# Interface edits in a nanobody designed against a Roadblock/LAMTOR2 protein

## The starting interface

The starting design is a 124-residue nanobody (VHH) that sets all three CDR loops against a Roadblock/LAMTOR2 domain-containing protein from Ochrophyta. All structures and outcomes here come from computational prediction and assessment of the interface, not from measurement.

Target sequence: MSGNQANEVDEVIKELKKNKGFHGFVIMNNDGIVIRHEQMEYKTAVHHAYLVLDLCAKAKDHIRQLFEAPENEVESLRLKTSFYEMIISQHGNFTLVVVQMEEAVIPKEAAAEAEEKKAE

Starting design: QVQLVESGGGLVQPGGSLRLSCAASGFTVSYYIDGWFRQDPGKEREFVAALSNVSGATAYADSVKGRFTISRDNAKNTLYLQMNNPKPEDTAVYYCARLEYFGQVSSADDYDYWGQGTQVTVSS

Predicted starting complex, target first:
């Protein structure tokens, strides 16, 4: 990760941590290697990386079968369970998974992901 | 360091009521899940109830739904389990626990801090 991209990721993480209910994150590369994680054990982060990348790959495949370029790209996924929300975003060679315990007030950067979900 | 201390256990008659308390001190994260578990000798800890300190979301084991209520008094930093209409099957050592690292709410192995437990005995 170049210095400029590392700084940009750090800024996004700082904004996400301000959200009420923030409960950790994982950053991984396309090969499933955990780059950073907080508020979860490394073993759990590795398990997330494997499962989340598989889920994203399947989502991309299905959306590319439904739509033609340039409207066929998946940029984020949002999953909600009884206690957690997981927001999954992919940027270049990296995937960010944010874990939250309730719908939080979303900063401007994360709001673009929510607007993309609404456009579906 | 988080410390959890249970109190309020004892002997209760079927159909009565008992309220367990769990006094908490210390924090390492702002947002967490508190839970109650119980254990018979020689068995694994069994999930009873959980509560998010953010959303107020709750979960209960099927065996206690409608009879037990988990709640929290934030001013006293205290978690409660109200046990109404207890049955002899509810006899156990009850533990409060806190989940600060991401994990499964009903899985005892995922909880990061535990109290020492309080005995509840439901007479027949």

Numbering is sequential along each chain and follows no antibody scheme. In CDR3, binder F102 sits among target H23, M40, T44, H48, Y84 and V99, with a backbone-to-backbone hydrogen bond to target Q39. Binder Y101 lies along target Q39, M40 and E41, while binder E100 and G103 make backbone hydrogen bonds to target Q39 and Y84, respectively.

Binder I33, S52, A57, A59 and V105 surround target F83, and I33 also reaches target Y84 and M101. Binder V54 rests on target G21 and M101. Binder Y31 lies against target K20 and G21 and makes a backbone hydrogen bond to target H23.

Each step edits the working design, meaning the best binder so far.

## CDR3 and CDR1 near target H23

Step 1 combines L99F and Y101F and gives a far poorer predicted binder. Beforehand, binder L99 only grazes target H23 and Y84, and Y101 covers target Q39 to E41. The variant cannot be placed on the target with confidence. Added bulk at 99 or the missing hydroxyl at 101 could be responsible, but the two are not separated.

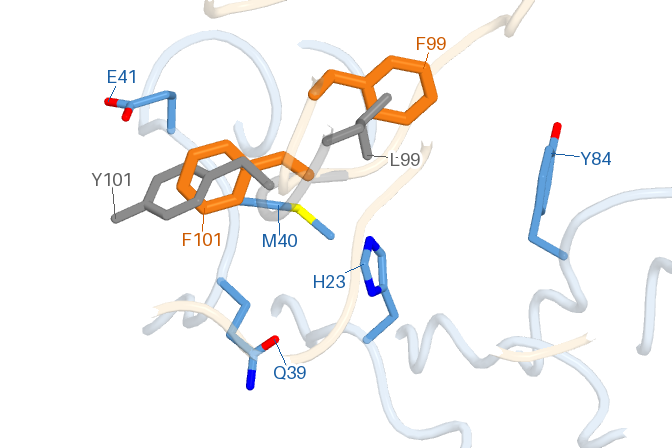
L99F and Y101F near target H23, Q39, M40, E41 and Y84, with old side chains in gray, new ones in orange and target residues in blue. These views use one predicted model apiece and draw its polar contacts as dashes; only those that persist from model to model count as bonds in the text.

With Y31L, step 2 yields a better predicted binder, which becomes the working design. The leucine keeps the contact with target G21 but gives up target K20 and the hydrogen bond to H23. In CDR3, E100 loses its bond to target Q39, Y101 leaves target E41, and F102 leaves target H23. A smaller side chain may fit this target loop more easily, but these losses do not themselves explain the gain.

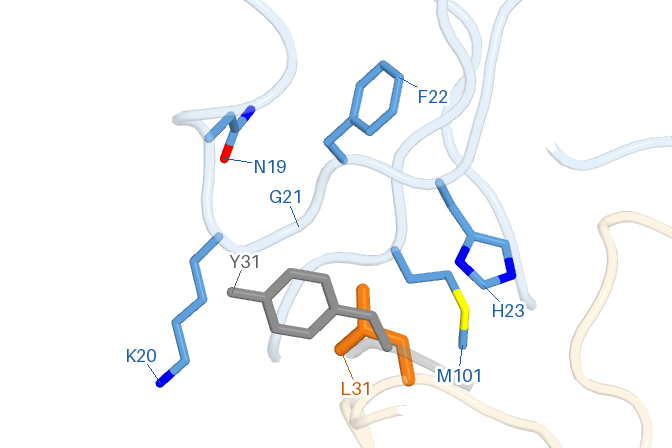
Y31L beside target N19 to H23 and M101.

## CDR2 and the surroundings of target F83

Step 3 pairs L31F with A59N, and the result is a much poorer predicted binder. Binder L31 contacts target G21 and A59 contacts target F83, whereas the variant has no reliable pose. A polar amide may suit the F83 ring less well than a methyl group, although the new ring at 31 could also contribute.

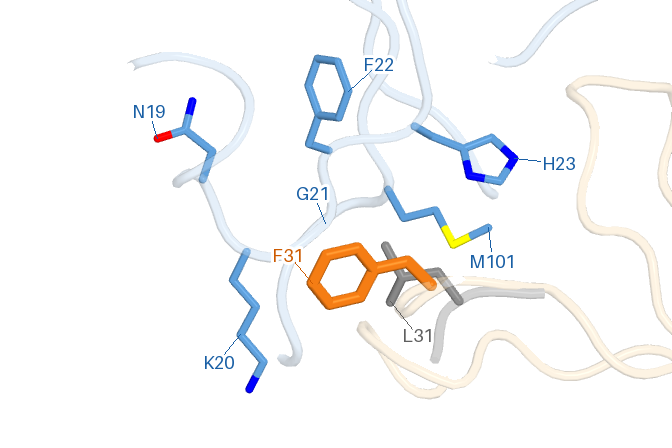
L31F beside target N19 to H23 and M101.

A57I and V105Q, in step 4, make a far poorer predicted binder. Both original residues lean on target F83, and no dependable arrangement emerges once they are replaced. One edit adds branched bulk and the other adds length and polarity, so either might disturb a close nonpolar fit around the ring.

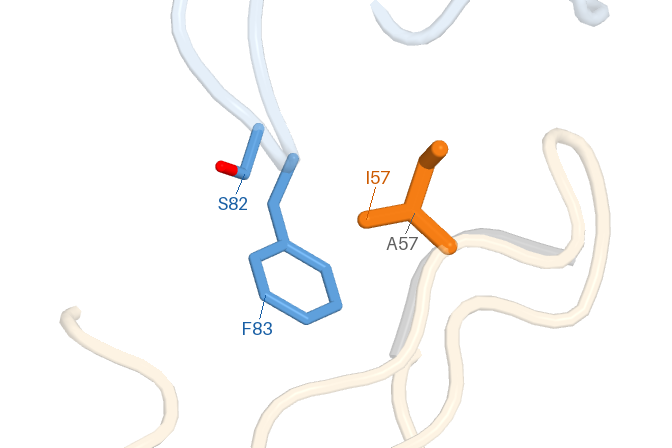
A57I near target S82 and F83.

Step 5 introduces S55W, a far poorer predicted binder. The serine only brushes target E102, E103 and A104, and with tryptophan the nanobody's placement becomes uncertain. Light contact need not mean spare room: the indole may be too large or too hydrophobic for this acidic loop.

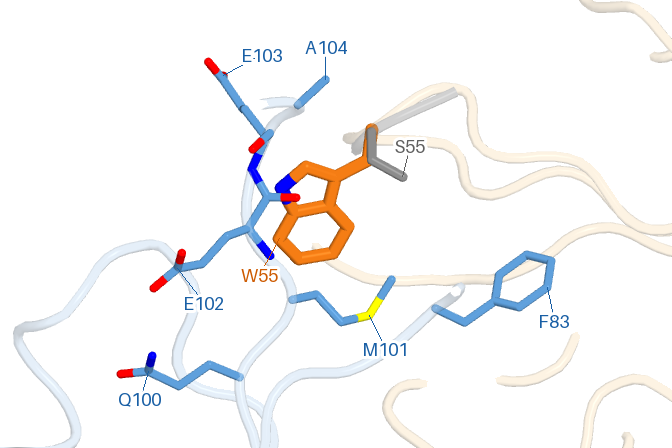
S55W near target F83 and Q100 to A104.

S52G, in step 6, is a poorer predicted binder. Serine rests against target F83, while glycine hardly reaches it, and binder V54 also loses its contact with target M101. Removing the side chain probably costs packing directly and may leave CDR2 more flexible.

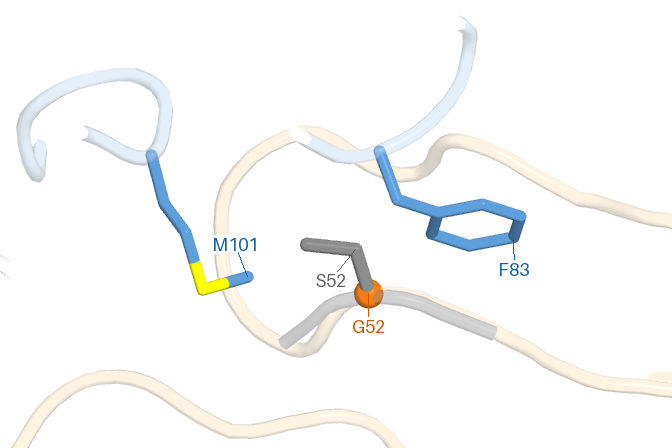
S52G with target F83 and M101.

After T58L in step 7, predicted binding is essentially unchanged. Threonine and leucine both make only glancing contact with target F83. Although its neighbours A57 and A59 engage that ring, binder position 58 appears to contribute little, and the working design keeps threonine.

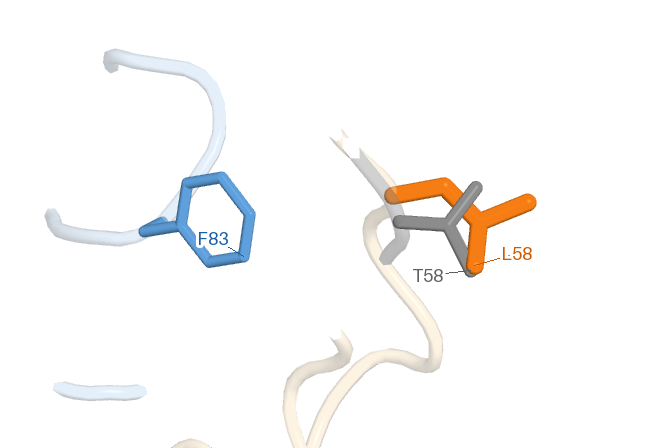
T58L beside target F83.

## The patches around target M40 and M101

Step 8 combines L31H and F102V and gives a comparable predicted binder. Histidine retains target G21 and adds a hydrogen bond to the target K20 backbone. Valine keeps the backbone bond to target Q39 and the packing with M40, Y84 and V99, but no longer reaches the target's helical T44 and H48. Binder E100 regains its bond to target Q39, and Y101 regains target E41. Gains may offset losses here, so neither edit is shown to be neutral alone. Neither is kept.

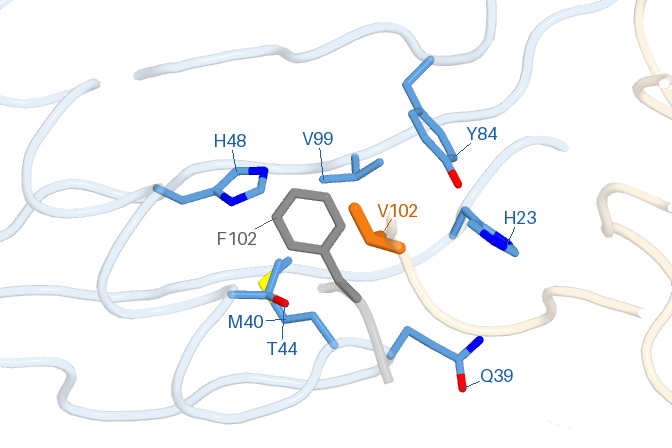
F102V among target H23, Q39, M40, T44, H48, Y84 and V99.

V54S and Y101L together make a better predicted binder in step 9, and both enter the working design. Binder V54, by now lying against target M101, E102 and E103, gives way to a serine that still touches M101 and hydrogen-bonds to the backbone of M101 and E102. Binder S55 gains a backbone-to-backbone bond with target E102. Leucine at 101 covers target Q39 and M40, as tyrosine did. The new bonds suggest that a small hydroxyl suits the exposed loop backbone, but the gain belongs to the pair.

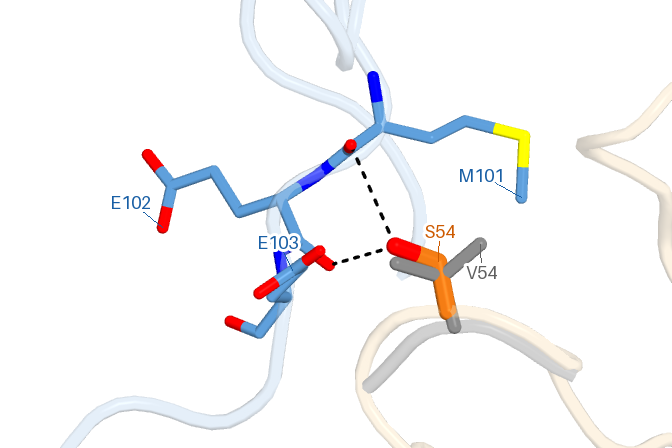
V54S beside target M101, E102 and E103.

In step 10, S54I with S55W produces a much poorer predicted binder. The serines bond to the backbone of target M101 and E102, while their replacements leave no trustworthy pose. Isoleucine has no hydroxyl to offer, and tryptophan was already damaging alone in step 5, so the cost of S54I itself is unknown.

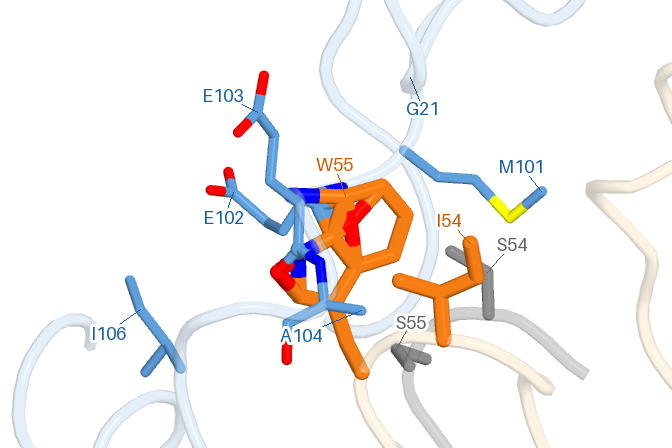
S54I and S55W near target G21, M101 to A104 and I106.

## Peripheral positions and the CDR3 contacts

Step 11 applies L51D and V105S, giving a far poorer predicted binder. Binder L51 scarcely meets target F83, whereas V105 sits against it, and the variant's position is unresolved. Serine may weaken that nonpolar contact, or a charge at 51 may unsettle the base of CDR2.

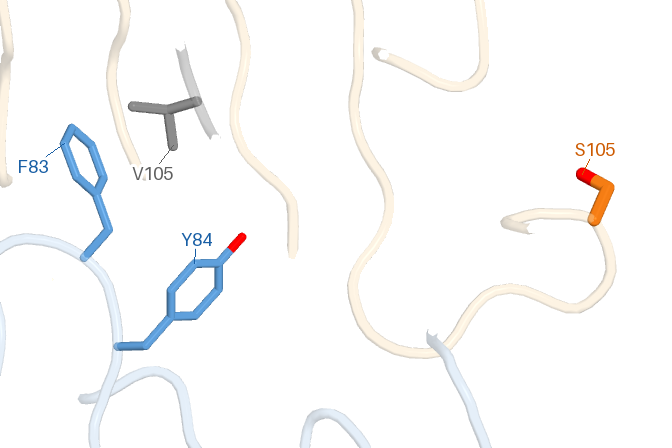
V105S near target F83 and Y84.

V29R, in step 12, is neither a better nor a poorer predicted binder. Valine has no consistent target contact, and the longer arginine just skims target Q39. The added charge apparently finds no useful partner, and the edit is dropped.

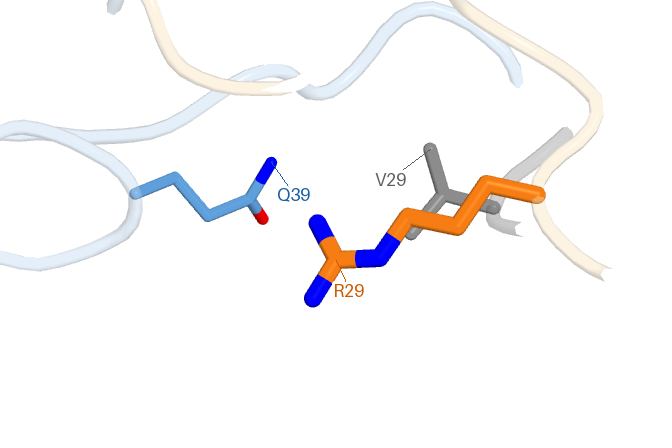
V29R with target Q39.

Step 13, Y32F, leaves predicted binding about where it was. Both rings make only marginal contact with target M101, which suggests that the hydroxyl does little at the interface. The working design retains tyrosine.

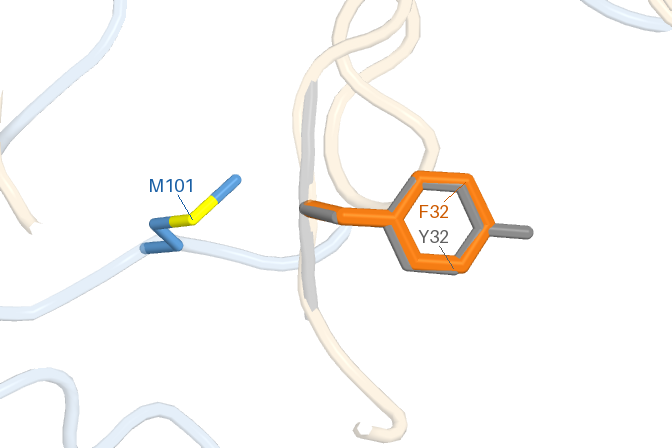
Y32F with target M101.

L101Y and F102S, in step 14, yield a far poorer predicted binder. Before the edits, L101 covers target Q39 and M40, and F102 fills the space among target M40, T44, H48, Y84 and V99. Afterwards the complex cannot be modelled confidently. Since earlier working designs tolerate Y101, the likelier cause is the small polar serine in a largely hydrophobic pocket, though this step does not isolate it.

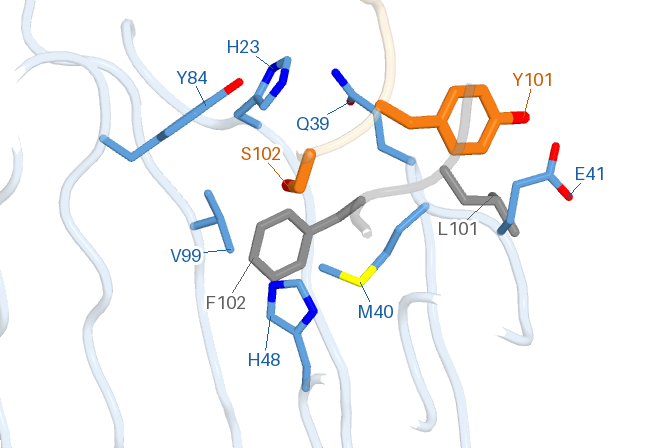
L101Y and F102S among target H23, Q39, M40, E41, H48, Y84 and V99.

## The CDR2 tip and the pocket beside target Y84

Step 15 makes S55N, a better predicted binder that is carried forward. In place of serine's backbone bond to target E102, asparagine hydrogen-bonds to the target S82 backbone and contacts target A104. Binder A57 gains contact with target S82, while S54 loses its bond to the target M101 backbone. The slightly longer polar side chain seems to help by bridging two target loops.

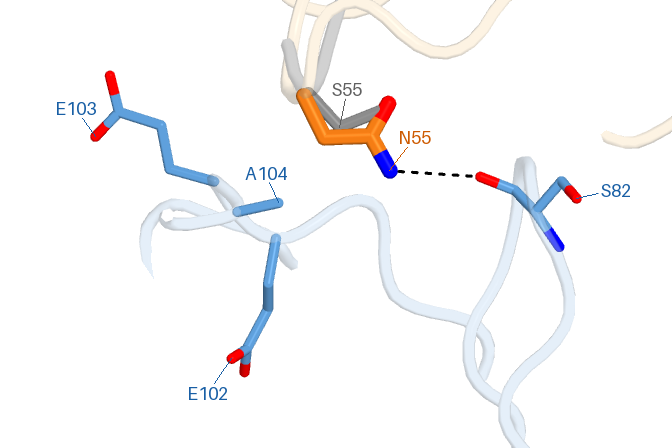
S55N with target S82, E102, E103 and A104.

With S52P, step 16 gives a poorer predicted binder. Proline still meets target F83, but the neighbouring contacts change. Binder S54 trades target M101 for E103, and N55 exchanges its contacts with target S82 and A104 for a hydrogen bond to E102. Proline's constrained backbone probably reshapes CDR2 and undoes the bridge.

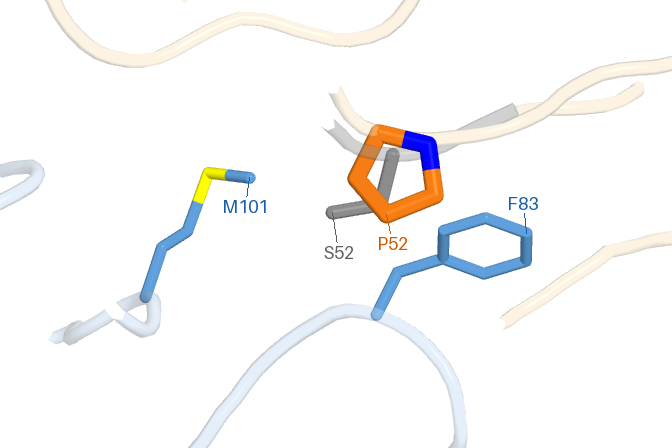
S52P with target F83 and M101.

N55Y, in step 17, is a much poorer predicted binder. Asparagine links target S82 and A104, whereas tyrosine leaves the nanobody without a credible placement. Together with S55W, this suggests that a large aromatic ring does not fit at binder position 55.

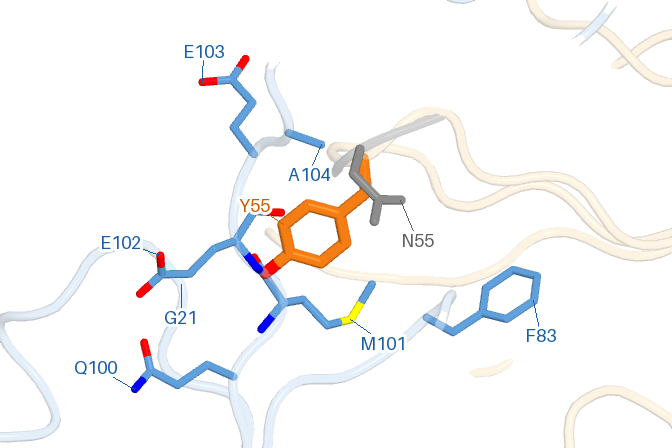
N55Y near target G21, F83 and Q100 to A104.

Step 18 introduces F102Q, and the variant is a far poorer predicted binder. Glutamine preserves the backbone bond to target Q39 and touches target M40, H48, Y84 and V99, losing only T44. Valine also lacked that contact in step 8, so the loss hardly explains so large a drop. More plausibly, burying a polar amide here is costly even when it reaches much the same neighbours.

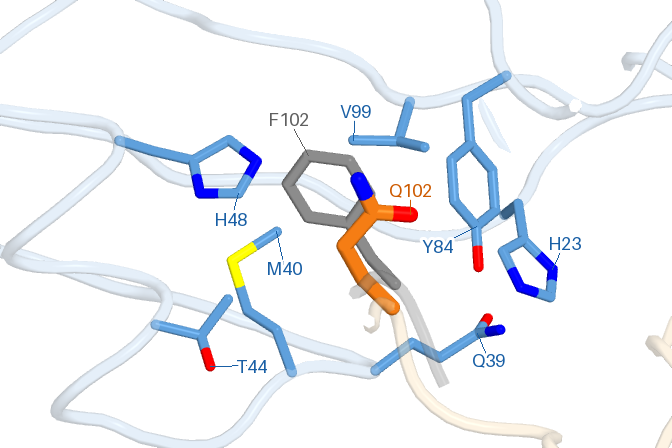
F102Q among target H23, Q39, M40, T44, H48, Y84 and V99.

## The interface as a whole

The best design is the one from step 15, carrying Y31L, V54S, S55N and Y101L. It is a far better predicted binder than the start, and its interface is modelled with moderate confidence.

Final design: QVQLVESGGGLVQPGGSLRLSCAASGFTVSLYIDGWFRQDPGKEREFVAALSNSNGATAYADSVKGRFTISRDNAKNTLYLQMNNPKPEDTAVYYCARLELFGQVSSADDYDYWGQGTQVTVSS

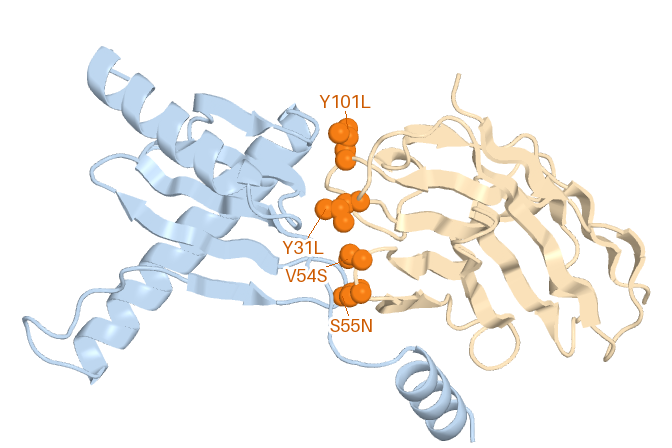
The final complex, with the target in pale blue, the binder in pale orange and side chains that differ from the start as orange spheres.

The predictions favor a hydrophobic anchor at binder position 102, where phenylalanine spans target M40, T44, H48, Y84 and V99. Valine is tolerated there alongside L31H. Backbone hydrogen bonds from binder E100, F102 and G103 to target H23, Q39 and Y84, respectively, frame this anchor. Leucine suits binder position 31, against target G21 and M101. It also serves at 101, against target Q39 and E41, although that edit is tested only with V54S.

Around target F83, the favored design keeps a compact, mostly nonpolar collar of binder I33, A50, S52, A57, A59 and V105. At the CDR2 tip it uses small polar residues, with S54 against target M101 and N55 between target S82 and A104. The edits tried at binder positions 29, 32 and 58 offer no predicted gain.

The predictions disfavor polar side chains at binder position 102, large aromatics at 55, and glycine or proline at 52. Added bulk or polarity in the collar around target F83 also looks best avoided, though that evidence comes from paired edits.